The surface this antibody Fv covers is mostly helical, with exposed aromatic and aliphatic side chains among arginines, lysines and small polar residues. It belongs to an anti-sigma factor antagonist from Streptomyces.

Target sequence: MTDSISVAKVTVELDVSTAGAMRKMLVDLVKQGRFFLVVDLTGVDHVDSTGVGVFIGVLKRIRAHDGALALVLTSDGVLRYFRWAGLTKVFPIFGTVDTAVEFLGREVPNAHA

Starting Fv sequence: VH: EVQLVQSGAEVKKPGSSVKVSCKASGGTSGIVAISWVRQAPGQGLEWMGGILPVIGVTNYAQKFQGRVTITADESTSTAYMELSSLRSEDTAVYYCARIDLDTEIGFDSWGQGTLVTVSS VL: NFMLTQPHSVSESPGKTVTISCTRSSGSIEDYDAYWYQQRPGSAPTTVIYRNKNRFSGVPDRFSGSIDSSSNSASLTISGLKTEDEADYYCQSMDGDTNVYVFGGGTKLTVL

All structures and effects on binding here are computed, not measured. Binder residues are marked VH or VL and numbered sequentially along each chain; unmarked residues are the target's. Each step modifies the template, meaning the best design so far.

## Step 1: VH 99

Problem: VH Ile99 in CDR-H3 rests against the target's Trp84. What does VH Ile99→Val do?

Solution: It gives a predicted loss, and the template stays. No reliable complex emerges, but the shorter side chain may support the tryptophan less well.

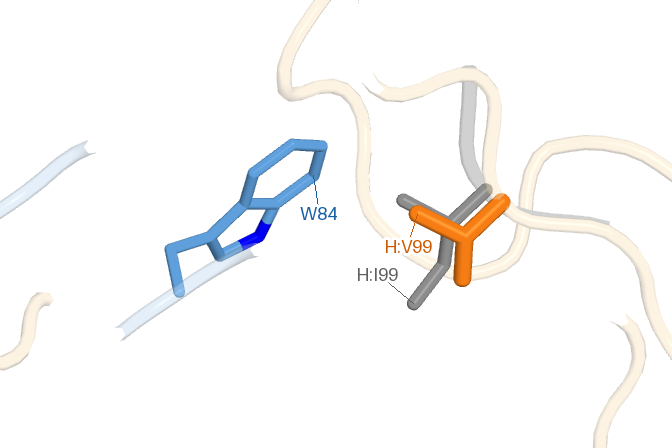
VH Ile99→Val beside Trp84, with the old side chain gray, the new one orange and the target blue. Each close-up shows one of several predicted models, with close polar atoms joined by dashes; only those that persist from model to model count as bonds in the text.

## Step 2: VL 96 and 99

Problem: In CDR-L3, VL Gly96 grazes Arg83 and Thr88, while VL Asn99 touches Gly86 and hydrogen-bonds to Thr88. How do VL Gly96→Phe and VL Asn99→Gln fare?

Solution: The pair is superior by the score and enters the template. The phenyl ring lies against Arg83 and Trp84; the glutamine still meets Gly86 and bonds to Arg83's backbone. VL Tyr101 loses its hydrogen bond to Trp84's backbone. Added burial, longer reach or both could explain the gain.

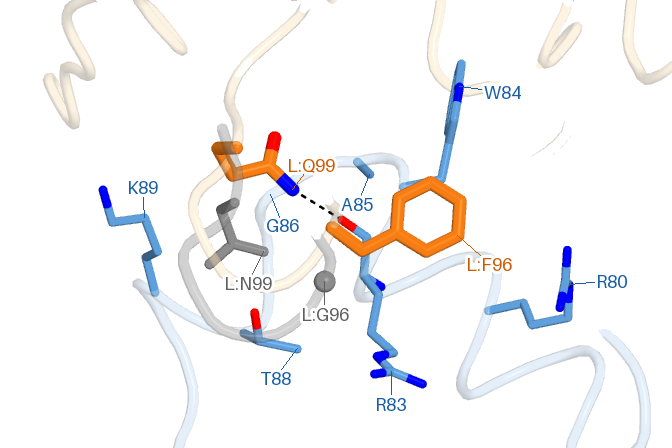
VL Gly96→Phe and VL Asn99→Gln near Arg83, Trp84, Gly86 and Thr88.

## Step 3: VH 31 and VL 96

Problem: VH Ile31 contacts Ser49 and Val52, and VL Phe96 covers Arg83 and Trp84. What follows from VH Ile31→Trp with VL Phe96→Trp?

Solution: This is a far poorer predicted binder, and both are dropped. Its placement is uncertain; either indole could be too bulky.

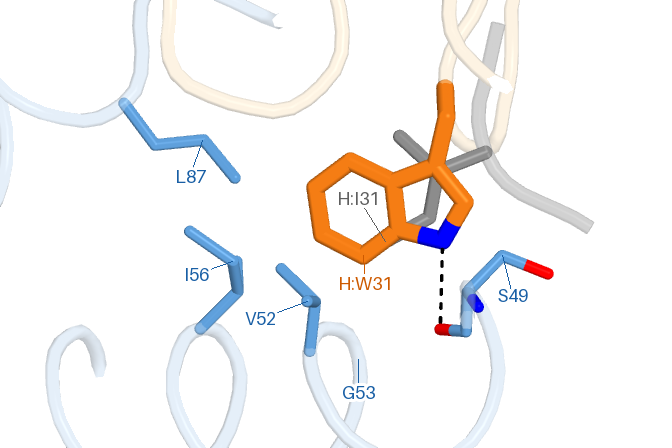
VH Ile31→Trp near Ser49, Val52 and Ile56.

## Step 4: VH 101 and VL 97

Problem: VH Leu101 touches Trp84 and Ala85, and its backbone hydrogen-bonds to Tyr81. VL Asp97 forms a salt bridge with Arg83. What about VH Leu101→His plus VL Asp97→Gly?

Solution: A large predicted loss leaves the template unchanged. There is no dependable structure to inspect. Polar histidine may suit the hydrophobic patch poorly, or glycine may loosen CDR-L3.

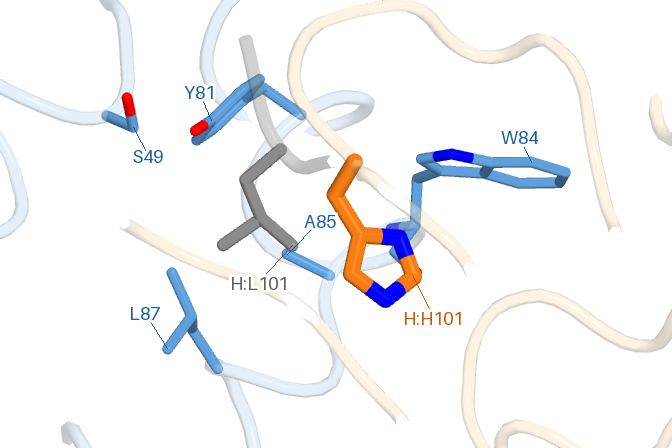
VH Leu101→His among Tyr81, Trp84 and Ala85.

## Step 5: VH 55 and VL 96

Problem: VH Ile55 in CDR-H2 leans on Ile56 and Lys60, and VL Phe96 on Arg83 and Trp84. How does VH Ile55→Gln with VL Phe96→Tyr compare?

Solution: It is far inferior by the score and is set aside. The complex cannot be modelled confidently, though glutamine may weaken a nonpolar contact.

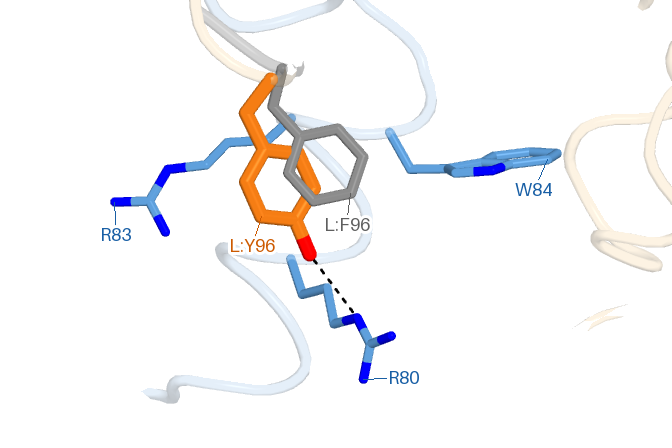
VL Phe96→Tyr beside Arg80, Arg83 and Trp84.

## Step 6: VH 102

Problem: VH Asp102 sits against Ser49, hydrogen-bonding to its side chain and backbone, near the similarly charged Asp48. What does VH Asp102→Glu change?

Solution: The predicted loss is large, so aspartate stays. The new contacts are unknown, but with charge conserved, the extra methylene probably displaces the carboxylate from its hydrogen bonds.

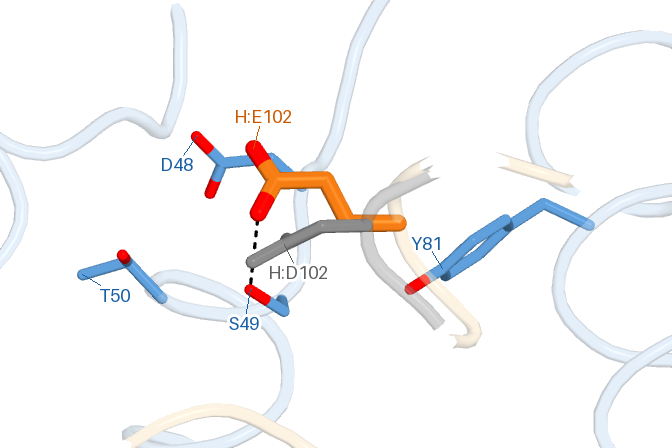
VH Asp102→Glu near Asp48, Ser49 and Tyr81.

## Step 7: VH 52 and VL 35

Problem: VH Leu52 brushes Leu87, and VL Tyr35 hydrogen-bonds to Trp84. What comes of VH Leu52→Pro and VL Tyr35→Arg?

Solution: They make a much poorer predicted binder, with no trustworthy placement, and are discarded. Proline might distort CDR-H2, or arginine might be unwelcome near the target's own arginines.

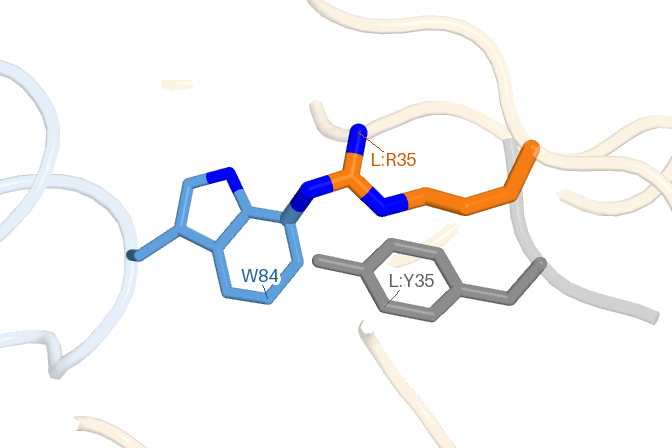
VL Tyr35→Arg next to Trp84.

## Step 8: VH 101

Problem: VH Leu101 meets Trp84 and Ala85, with its backbone bonded to Tyr81. How does the isomeric substitution VH Leu101→Ile perform?

Solution: A predicted gain makes this the template. Isoleucine contacts Ser49, Tyr81 and Ala85, while VH Asp102 gains a hydrogen bond to Tyr81 and sheds its close charge pairing with Asp48. Branching at the beta carbon may seat CDR-H3 more favorably.

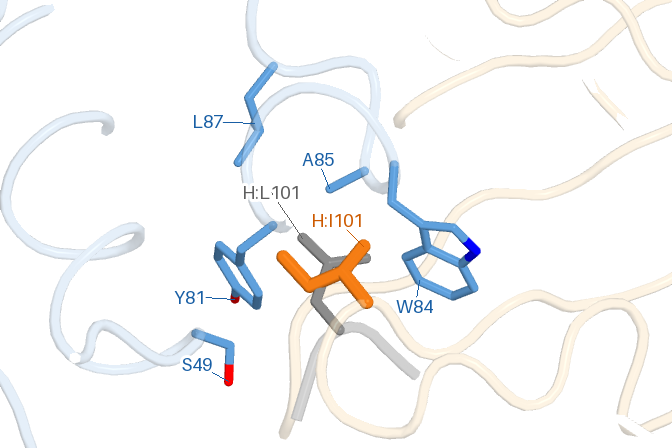
VH Leu101→Ile among Ser49, Tyr81, Trp84 and Ala85.

## Step 9: VH 55

Problem: VH Ile55 now lies against Lys60, Arg63 and Val90. What is the effect of VH Ile55→Asp?

Solution: By the score it is far inferior, and isoleucine remains. Aspartate forms a salt bridge with Arg63 and still touches Val90, but VH Val57 loses its Val90 contact. The ion pair apparently cannot repay the lost hydrophobic packing and the cost of desolvating a charge.

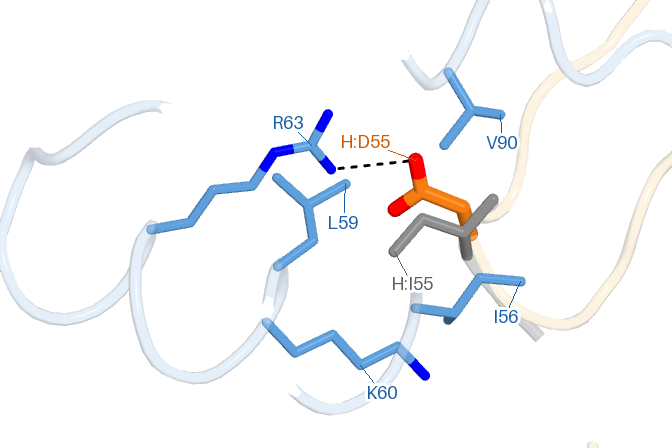
VH Ile55→Asp near Lys60, Arg63 and Val90.

## Step 10: VH 31 and 59

Problem: VH Ile31 touches Ser49 and Val52, and VH Asn59 hydrogen-bonds to Lys89. Where do VH Ile31→Trp and VH Asn59→Tyr lead?

Solution: They bring a large predicted loss and are not kept. No credible complex results. Tryptophan at VH 31 also features in step 3, which suggests crowding, though it is never tested alone.

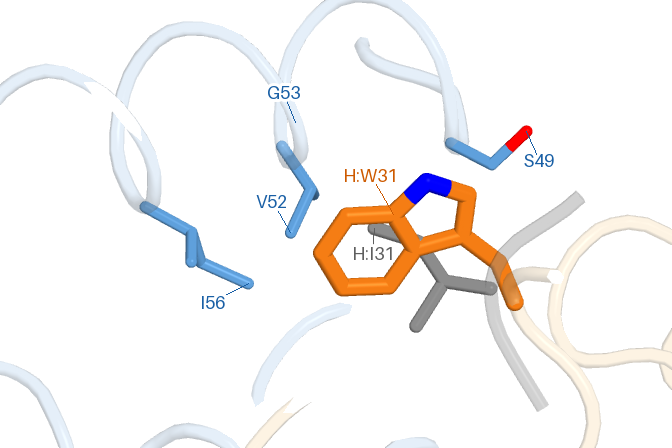
VH Ile31→Trp beside Ser49, Val52, Gly53 and Ile56.

## Step 11: VL 97

Problem: In this template, VL Asp97 only skims Arg83. What happens with VL Asp97→Ser?

Solution: Predicted binding is about level, so the template stands. Serine makes no lasting target contact, suggesting that the charge here contributes little.

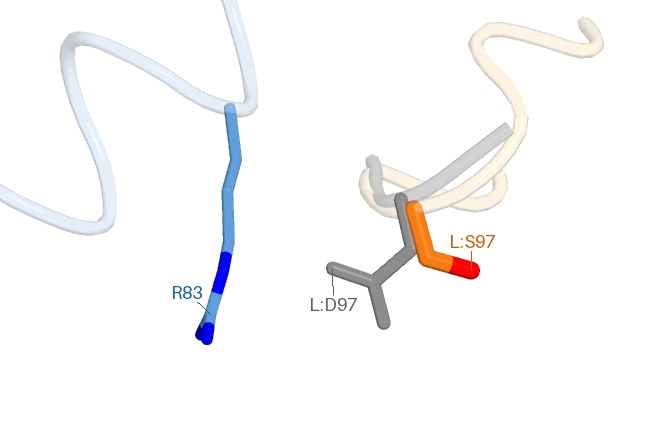
VL Asp97→Ser near Arg83.

## Step 12: VH 101

Problem: VH Ile101 contacts Ser49, Tyr81 and Ala85. How does VH Ile101→Val compare?

Solution: The two are comparable by the score, and isoleucine is retained. Valine keeps only the Ala85 contact, while VH Leu52 settles against Leu87. Their shared beta branching may matter more than reach.

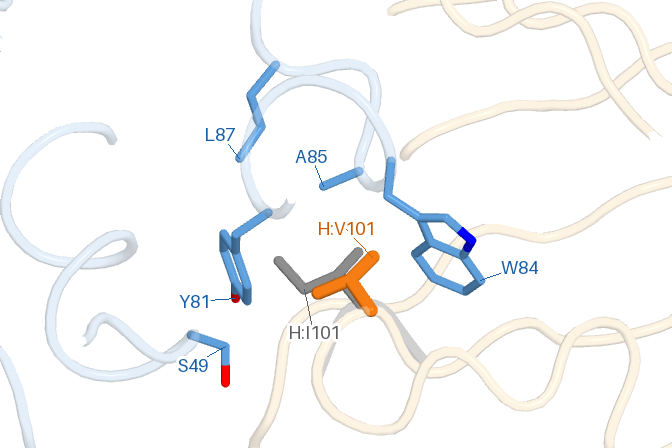
VH Ile101→Val among Ser49, Tyr81, Ala85 and Leu87.

## Step 13: VH 104 and VL 96

Problem: VH Glu104 rests on Trp84, and VL Phe96 on Arg80, Arg83 and Trp84. What do VH Glu104→Gly and VL Phe96→Tyr yield?

Solution: There is no clear predicted gain or loss, and neither is adopted. Glycine scarcely reaches Trp84, while tyrosine holds Arg83 and Trp84. The glutamate seems dispensable, unless the substitutions offset each other.

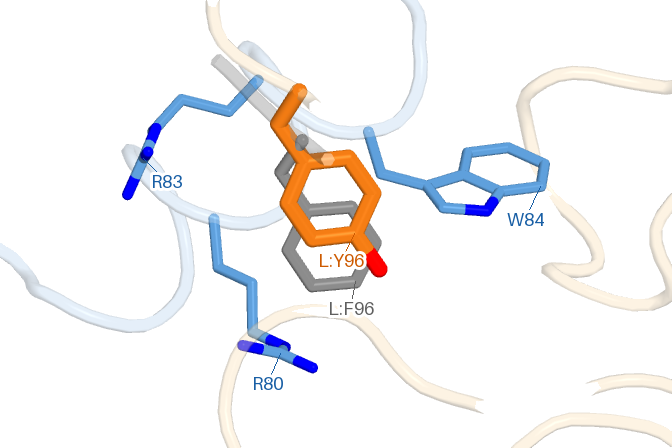
VL Phe96→Tyr with Arg80, Arg83 and Trp84.

## Step 14: VL 96

Problem: VL Phe96 spans Arg80, Arg83 and Trp84. What does VL Phe96→Tyr do alone?

Solution: It gives a similar predicted binder, and phenylalanine stays. Tyrosine misses Arg80 but covers Arg83 and Trp84, so either ring appears adequate. This points to VH Ile55→Gln as the likelier cause of the loss in step 5, albeit on an earlier template.

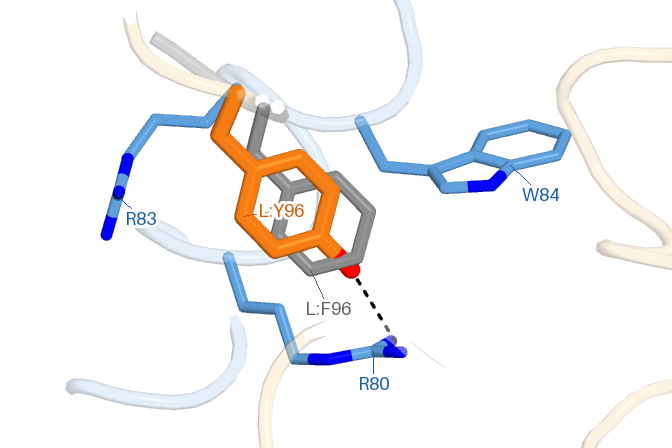
VL Phe96→Tyr near Arg80, Arg83 and Trp84.

## Step 15: VH 30 and VL 33

Problem: VH Gly30 lightly touches Ser49, and VL Asp33 forms a salt bridge with Arg80. What results from VH Gly30→Pro with VL Asp33→Gly?

Solution: This is a better predicted binder and becomes the template. Proline presses against Ser49, while the new glycine has no stable target contact. Proline may stiffen CDR-H1, or removing the aspartate may free Arg80 for other partners; their effects cannot be separated.

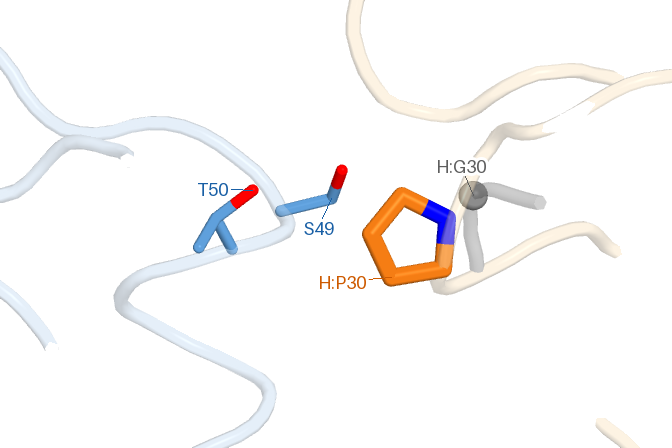
VH Gly30→Pro beside Ser49 and Thr50.

## What the predictions favor

The best design carries VH Gly30→Pro, VH Leu101→Ile, VL Asp33→Gly, VL Gly96→Phe and VL Asn99→Gln. It is far superior to the start by the score, although its interface is modelled with only moderate confidence.

Final Fv sequence: VH: EVQLVQSGAEVKKPGSSVKVSCKASGGTSPIVAISWVRQAPGQGLEWMGGILPVIGVTNYAQKFQGRVTITADESTSTAYMELSSLRSEDTAVYYCARIDIDTEIGFDSWGQGTLVTVSS VL: NFMLTQPHSVSESPGKTVTISCTRSSGSIEDYGAYWYQQRPGSAPTTVIYRNKNRFSGVPDRFSGSIDSSSNSASLTISGLKTEDEADYYCQSMDFDTQVYVFGGGTKLTVL

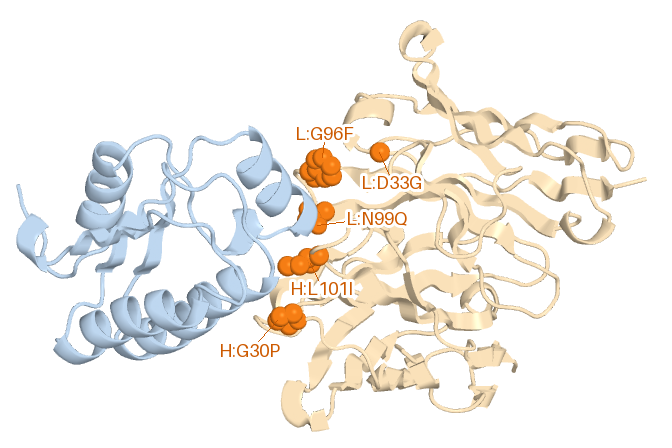
The final complex, with the target pale blue, the binder pale orange and substituted side chains as orange spheres.

Around the target's Tyr81, Arg83, Trp84 and Ala85, the predictions favor closely fitted hydrophobic groups: isoleucine at VH 99, isoleucine or valine at VH 101, and phenylalanine or tyrosine at VL 96, accompanied by glutamine at VL 99. Near Ser49, they favor a short hydrogen-bonding aspartate at VH 102 and probably isoleucine at VH 31. Proline at VH 30 is favored jointly with glycine at VL 33. VH 55 appears best left aliphatic despite its basic neighbors, and the acids at VL 97 and VH 104 seem optional.

The predictions argue against shortening VH 99, lengthening VH 102, or trading the packing of VH 55 for a salt bridge. Tryptophan at VH 31, histidine at VH 101, proline at VH 52 and arginine at VL 35 also look risky, though only on the evidence of paired substitutions.